# Substitutions in a minibinder against a WXG100 family protein

The binder covers a long, mostly helical surface of a WXG100 family type VII secretion target from *Thermomonospora echinospora*. Aliphatic and aromatic side chains line this surface, with charged residues scattered among them, and the 79-residue minibinder lays two helices along it. All structures and effects described here are computed, so real binding may differ.

Target sequence: MLELHGKVLMDAATDLLGRKGELSRELSLAVSALNGLGAFWGGDEAGQAFYTGQGGGGGYQTRSQAIVTEIEAIIDGYEKTALGLQQMSRNTDQANWNVVISLPKVSK

Starting binder: DDVEKLIDKSKDASAEIDELIDLIEAFYKYKKEKGEINDPEKTKRFEKALKSLRDLGDFNEIMIEDLKKLKKELEEMGL

Predicted complex (target, then binder):
Amino acid sequence: MLELHGKVLMDAATDLLGRKGELSRELSLAVSALNGLGAFWGGDEAGQAFYTGQGGGGGYQTRSQAIVTEIEAIIDGYEKTALGLQQMSRNTDQANWNVVISLPKVSK
Amino acid sequence: DDVEKLIDKSKDASAEIDELIDLIEAFYKYKKEKGEINDPEKTKRFEKALKSLRDLGDFNEIMIEDLKKLKKELEEMGL
Repeated sequence: MLELHGKVLMDAATDLLGRKGELSRELSLAVSALNGLGAFWGGDEAGQAFYTGQGGGGGYQTRSQAIVTEIEAIIDGYEKTALGLQQMSRNTDQANWNVVISLPKVSK
Repeated sequence: DDVEKLIDKSKDASAEIDELIDLIEAFYKYKKEKGEINDPEKTKRFEKALKSLRDLGDFNEIMIEDLKKLKKELEEMGL
């Protein structure tokens, strides 16, 4: 049972690291596509309202920056979670080995 | 609990992505109705940007479901 948990934890960590990489690539593609639009909103009143927002609402500038910041934080969270699972896997393997070699056979 | 916080952040990001898509679509529709976007190349760039944002949001939703499964597995292990 403990050995099974260690493998499951390590496999999950590997999956998260793969997903982290995929998310980073998707963010890069989205940012590149948005940059490819350039300053498409223009300098007129409608364009400025779109870019900066009105009445305390978030416009394109604030919202696009927020998405990048939020996804970058999620990417970092995936990496930290994966590292935690790896450590749990190593701790579980150590505990499992310690139990096997130290476990009384009939009682405790 | 760290996984739950990551799920919450991912849900917030998905909502923000959807709001940006809506904002861009509304503005694009407004400009198109004004006859200010009739260039096929500009149309392609907008469609690519919207598709890229939708792909990012869709992938993030898949990640949310993966994190929910991970959280449940950890709870079953007592972790």

Each variant is built on and compared with the incumbent, the best design so far. Substitutions are always in the binder, and target residues are identified as such.

## Phe27→Pro and Leu56→Asn

With Phe27→Pro and Leu56→Asn, predicted affinity decreases sharply, and no reliable bound arrangement emerges. In the starting design, Phe27 in helix 1 lies against target Phe40, Trp41, Gly47 and Phe50, while Leu56 in helix 2 meets target Glu26 and Leu27. Proline may disrupt the helix and asparagine removes nonpolar surface, so either could be responsible.

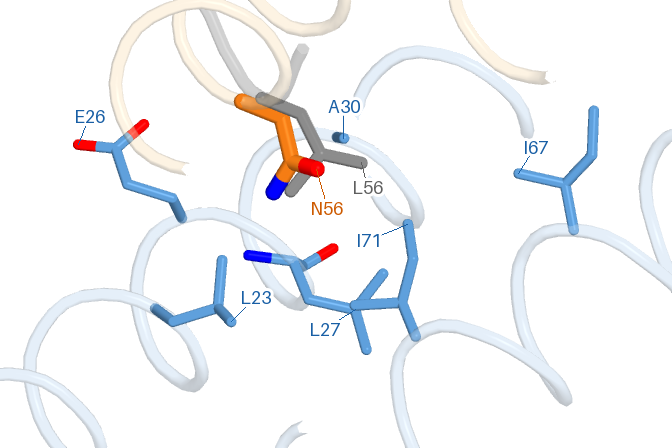
Leu56→Asn near target Glu26, Leu27 and Ala30, with the old side chain gray, the new one orange and target residues blue. Each close-up shows one of several predicted models, with close polar atoms joined by dashes; the text counts only contacts that most of the models share.

## Lys9→Ile and Leu74→Phe

The variant carrying Lys9→Ile and Leu74→Phe is a poorer predicted binder. Ile9 settles against target Ile74, which lysine only grazed, and Phe74 keeps the contact with target Leu85. However, neighboring Leu70 and Met77 lose target Leu85 and Leu9, respectively, suggesting that the ring crowds this end of helix 2. The distant salt bridge from Lys31 to target Asp44 also disappears.

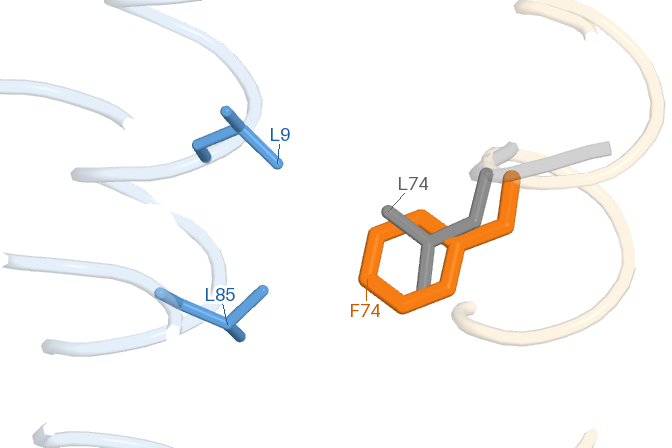
Leu74→Phe with target Leu9 and Leu85.

## Ala49→Asp and Asp66→His

Combining Ala49→Asp and Asp66→His in helix 2 is predicted to diminish binding. Asp49 still faces target Ala33 and Leu37, nonpolar neighbors that offer its charge no partner. His66 touches target Arg19 but gives up the aspartate's salt bridge. Both changes are plausible liabilities.

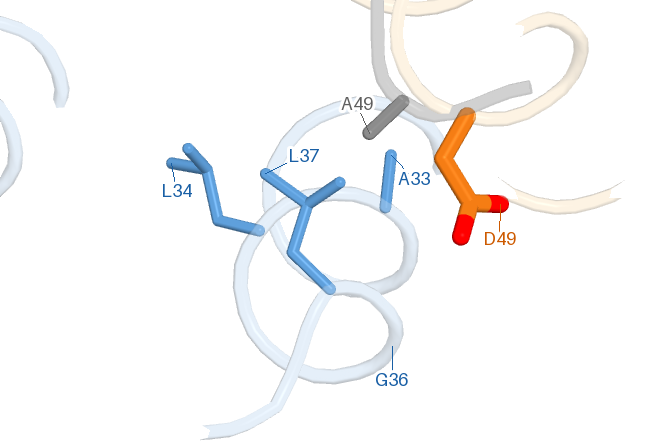
Ala49→Asp beside target Ala33, Leu34, Gly36 and Leu37.

## Ile17→Lys and Arg45→Ala

Predicted affinity decreases steeply with Ile17→Lys and Arg45→Ala. Ile17 rests on target Ile67, whereas lysine scarcely reaches it. Position 45 only skims target Gly36 and Leu37 as either residue, so replacing a hydrophobic contact with a charge at position 17 is the likelier cause.

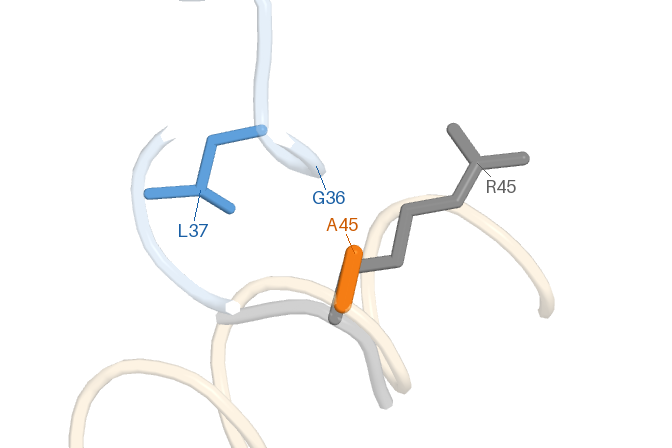
Arg45→Ala near target Gly36 and Leu37.

## Glu16→Asp and Leu67→Gly

Glu16→Asp with Leu67→Gly leaves predicted affinity essentially unchanged. The shorter Asp16 loses both the salt bridge to target Arg63 and the contact with target Ile67, while remaining near the like-charged target Glu70. Gly67 largely withdraws from target Tyr78. These interactions appear dispensable, although new contacts, such as Leu56 with target Ala30, may compensate. The starting design remains the incumbent.

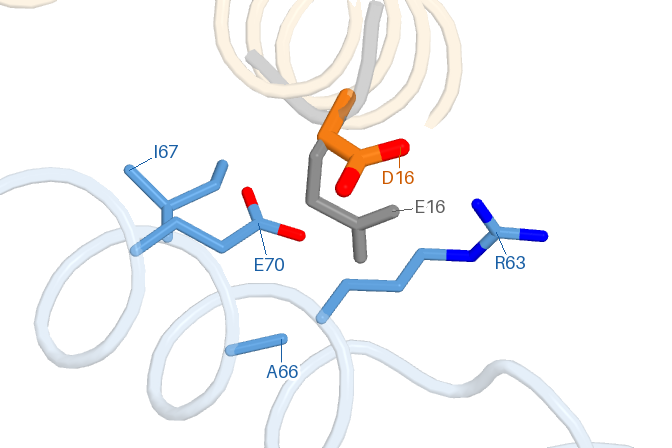
Glu16→Asp among target Arg63, Ala66, Ile67 and Glu70.

## Leu23→Tyr and Met63→Leu

Together, Leu23→Tyr and Met63→Leu are predicted to boost binding. Tyr23 in helix 1 preserves the contacts with target Phe50, Gly59 and Tyr60, reaches target Arg63, and forms a hydrogen bond to the target's Phe50 backbone. Leu63 in helix 2 retains target Arg19 and Tyr78 and adds target Leu23.

Fuller packing and the hydrogen bond may outweigh the loss of the salt bridges from Glu16 and Glu19 to target Arg63, though neither substitution can be credited alone. Both are carried forward in the new incumbent.

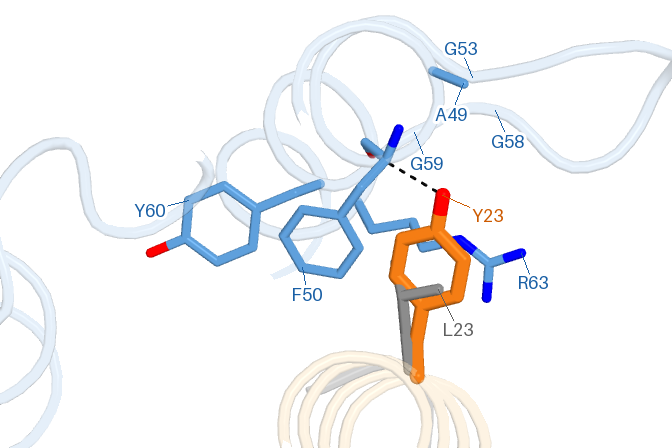
Leu23→Tyr with target Phe50, Gly59, Tyr60 and Arg63.

## Ile24→Leu and Phe46→Leu

The pair Ile24→Leu and Phe46→Leu makes little difference to predicted binding. Leu24 keeps target Tyr60 and picks up target Phe40, while the smaller Leu46 releases Phe40 and stays on target Leu37. Coverage of Phe40 passes from one binder helix to the other, which may explain the balance.

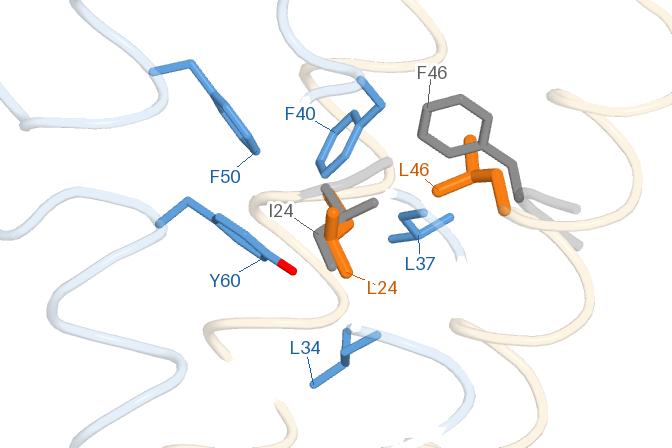
Ile24→Leu and Phe46→Leu around target Leu37, Phe40 and Tyr60.

## Leu6→Glu and Tyr23→His

Leu6→Glu plus Tyr23→His yields a much poorer predicted binder. Glu6 loses target Ile74 and places a charge against target Gly77 and Tyr78. His23 keeps the hydrogen bond to the target's Phe50 backbone but no longer reaches target Gly59. That bond is evidently not enough, and reduced nonpolar packing at either site could account for the decline.

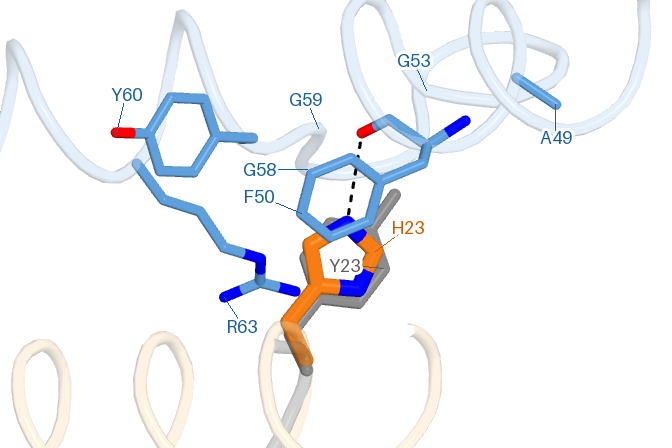
Tyr23→His with target Phe50, Gly59, Tyr60 and Arg63.

## Leu53→Tyr and Phe59→Tyr

Predicted affinity decreases when Leu53→Tyr accompanies Phe59→Tyr in helix 2. Tyr53 adds target Ala30 and Ile67 to the existing contact with target Leu34, while Tyr59 stays against target Glu22, Leu23 and Glu26. Neither hydroxyl finds a hydrogen bond across the interface. Phe27 also loses target Phe40, so the added bulk may shift the fit.

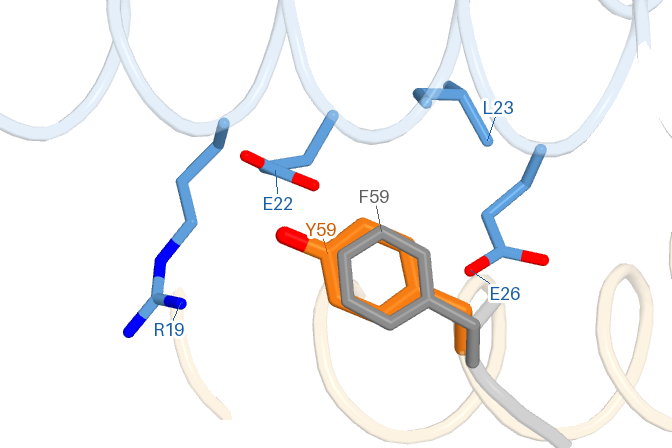
Phe59→Tyr beside target Arg19, Glu22, Leu23 and Glu26.

## Phe27→Ile and Phe59→Leu

After Phe27→Ile and Phe59→Leu, predicted affinity holds roughly steady. Ile27 keeps target Phe40 and Phe50 but lets go of target Trp41 and Gly47, while Lys31 gains a hydrogen bond to the Trp41 backbone. Leu59 meets the same target residues as the phenylalanine did. Neither position seems to require an aromatic ring.

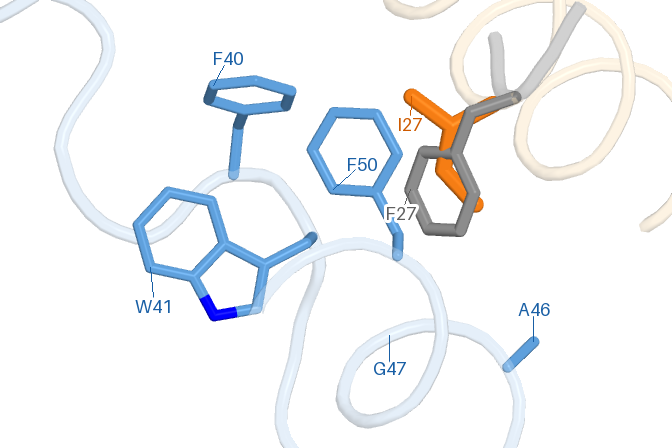
Phe27→Ile with target Phe40, Trp41, Gly47 and Phe50.

## Phe27→Leu and Leu63→Ile

Phe27→Leu and Leu63→Ile are jointly predicted to diminish binding. Leu27 retains target Phe40, Trp41 and Phe50, losing Gly47. Ile63, which branches closer to the backbone than leucine, keeps target Leu23 and Tyr78 but loses target Arg19. The salt bridge from Lys31 to target Asp44 also breaks. Since a smaller residue at position 27 can be tolerated, Ile63 is the more likely liability.

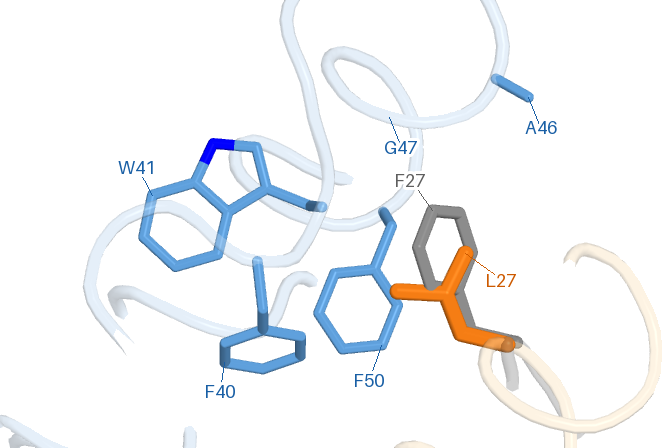
Phe27→Leu with target Phe40, Trp41, Gly47 and Phe50.

## Glu16→Asp and Leu79→Val

The variant with Glu16→Asp and Leu79→Val is a comparable predicted binder to the incumbent. Asp16 now touches target Glu70, leaving the like-charge pairing unresolved. At the binder's C-terminus, Val79 trades target Leu9 for target Met88, an apparently even exchange of nonpolar partners.

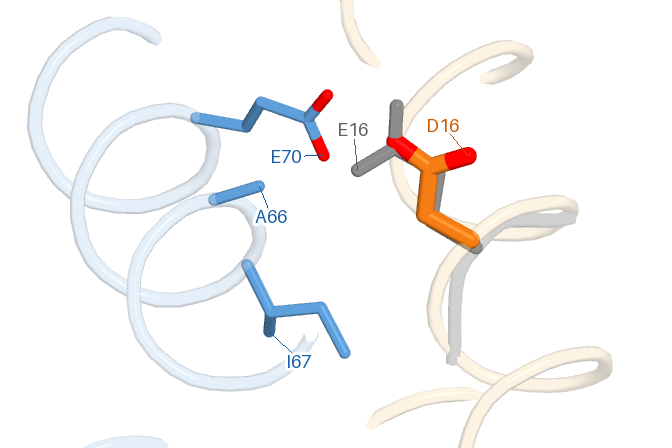
Glu16→Asp near target Ala66, Ile67 and Glu70.

## Phe27→Tyr and Leu67→Met

With Phe27→Tyr and Leu67→Met, predicted affinity decreases. Tyr27 keeps the phenylalanine's partners, adds target Ala46, and forms hydrogen bonds to the backbone of target Trp41 and Gly47. Met67 remains on target Tyr78. Although Leu56 loses target Ala30, the contacts offer no clear explanation for the decline.

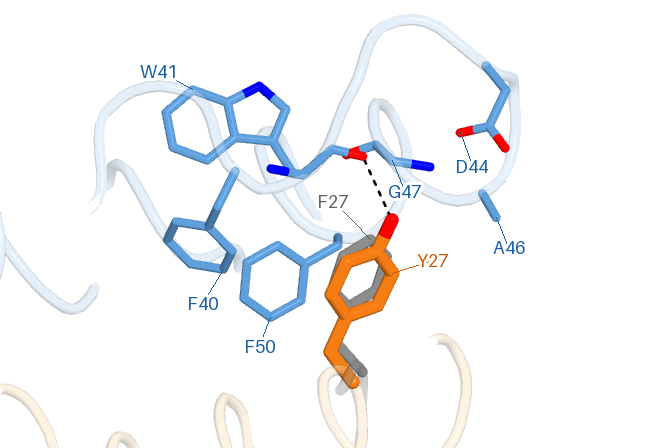
Phe27→Tyr among target Phe40, Trp41, Ala46, Gly47 and Phe50.

## Leu20→Met and Phe27→Leu

Predicted binding is about the same with Leu20→Met and Phe27→Leu in helix 1. Flexible, nonpolar Met20 reproduces the leucine's contacts with target Tyr60, Arg63, Ser64 and Ile67. Leu27 again keeps its aromatic partners and loses target Gly47. Its tolerance here supports the inference that Ile63 drove the earlier decline.

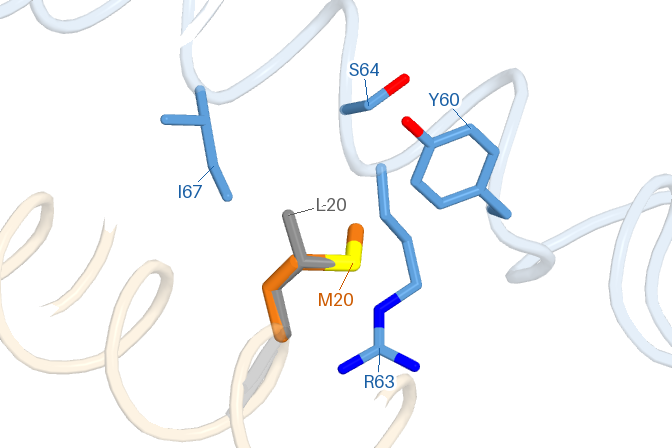
Leu20→Met against target Tyr60, Arg63, Ser64 and Ile67.

## Asn60→Tyr and Leu67→Tyr

Introducing Asn60→Tyr and Leu67→Tyr in helix 2 is predicted to diminish binding greatly. Asn60 makes only glancing contact, whereas the tyrosine replacing it presses against target Leu23, Ile71 and Ile74. Tyr67 stays on target Tyr78. Meanwhile, Leu6 loses target Ile74 and Tyr78, suggesting that the new rings displace the start of helix 1.

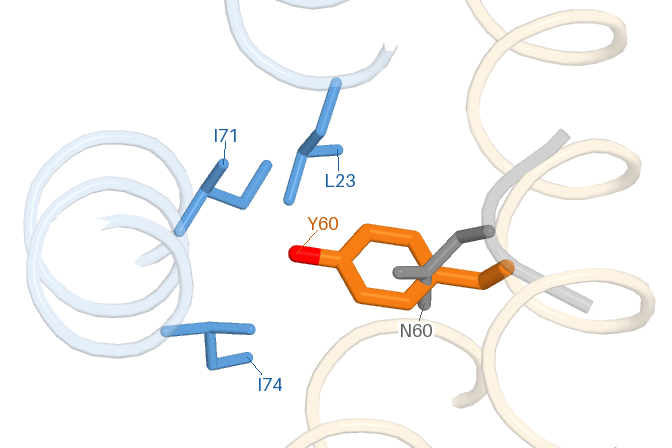
Asn60→Tyr with target Leu23, Ile71 and Ile74.

## Leu6→Thr and Leu67→Tyr

Leu6→Thr together with Leu67→Tyr gives a far poorer predicted binder. The smaller, more polar Thr6 keeps target Tyr78 but loses target Ile74 and Gly77. Tyr67 extends from Tyr78 to target Leu16 and Thr81, forming a hydrogen bond with the latter. Each position has now featured in another large decline, so lost packing at 6 and excess bulk at 67 both remain plausible causes.

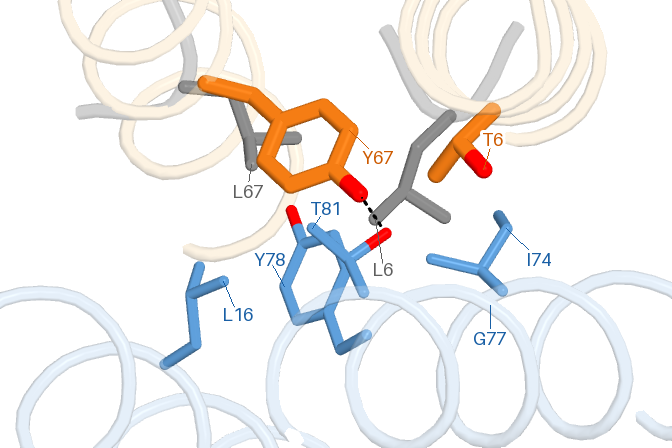
Leu6→Thr and Leu67→Tyr around target Leu16, Ile74, Gly77, Tyr78 and Thr81.

## Ser52→Ala and Asp66→Glu

Predicted affinity increases with Ser52→Ala and Asp66→Glu. Their partners are unchanged: Ala52 sits on target Ala30, and Glu66 both touches and forms a salt bridge with target Arg19. Alanine suits a nonpolar neighbor, and both new residues favor helices more than those they replace. The gain may therefore reflect a steadier helix 2, which the contacts alone cannot establish. Both substitutions join the incumbent.

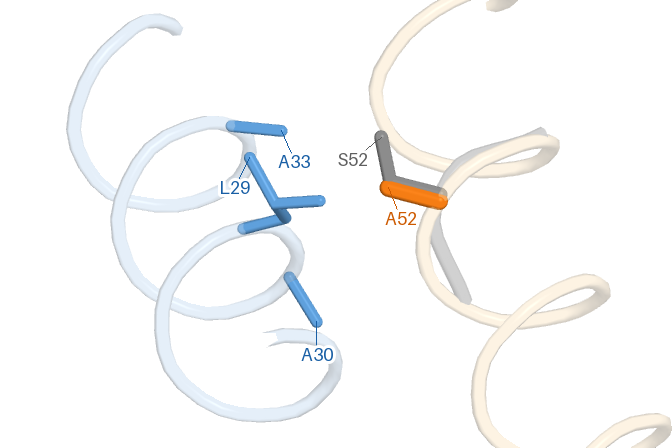
Ser52→Ala beside target Leu29, Ala30 and Ala33.

## Asp18→Ser and Arg45→Lys

Asp18→Ser and Arg45→Lys have no appreciable effect on predicted affinity. Position 18 makes no persistent target contact as either residue, and Lys45, like arginine, only brushes target Gly36 and Leu37. Both sites appear peripheral, and the incumbent stands.

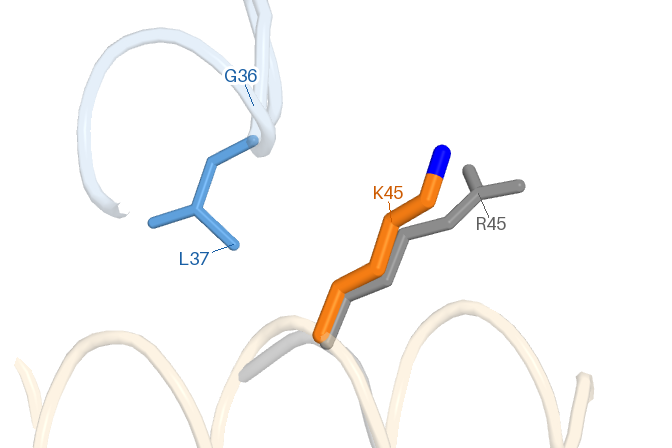
Arg45→Lys near target Gly36 and Leu37.

## The resulting design and the target's preferences

The best design carries Leu23→Tyr, Ser52→Ala, Met63→Leu and Asp66→Glu. It is a better predicted binder than the starting design, and its interface is modelled with confidence.

Final binder: DDVEKLIDKSKDASAEIDELIDYIEAFYKYKKEKGEINDPEKTKRFEKALKALRDLGDFNEILIEELKKLKKELEEMGL

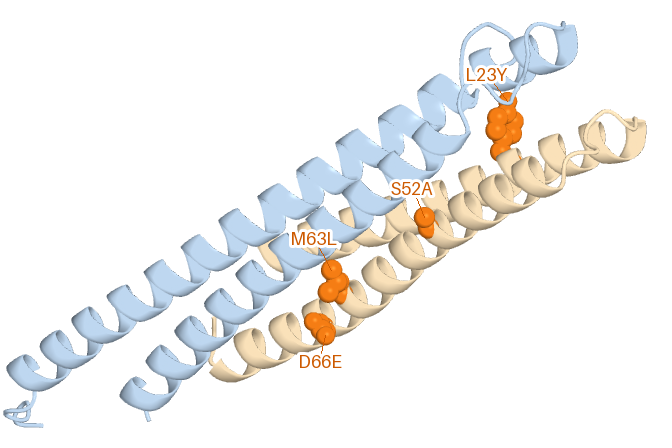
The final complex, with the target pale blue, the binder pale orange and side chains that differ from the start as orange spheres.

Because the substitutions come in pairs, preferences at single positions are inferences. On helix 1, the predictions favor hydrophobic residues at binder position 6, against target Ile74 and Tyr78, and at 17 and 20, against target Ile67. Tyr23 combines packing with a hydrogen bond to the target's Phe50 backbone. Position 27 suits a nonpolar side chain against target Phe40 and Phe50, with Phe, Leu and Ile all tolerated in some pairing.

On helix 2, they favor alanine at 49 and 52, facing target Ala33 and Ala30, and leucine at 53, 56 and 63, along target Leu34, Leu27 and Leu23. Position 59 accepts Phe or Leu, while Leu70 and Leu74 cover target Leu85. Glutamate at 66 pairs with target Arg19, whereas salt bridges to target Arg63 appear expendable.

The predictions argue against charges at 6, 17 and 49, proline within helix 1, branching near the backbone at 63, and larger aromatic replacements at 53, 60, 67 and 74. Overall, they favor nonpolar side chains that fit the available space, since extra contacts or hydrogen bonds do not reliably raise predicted affinity.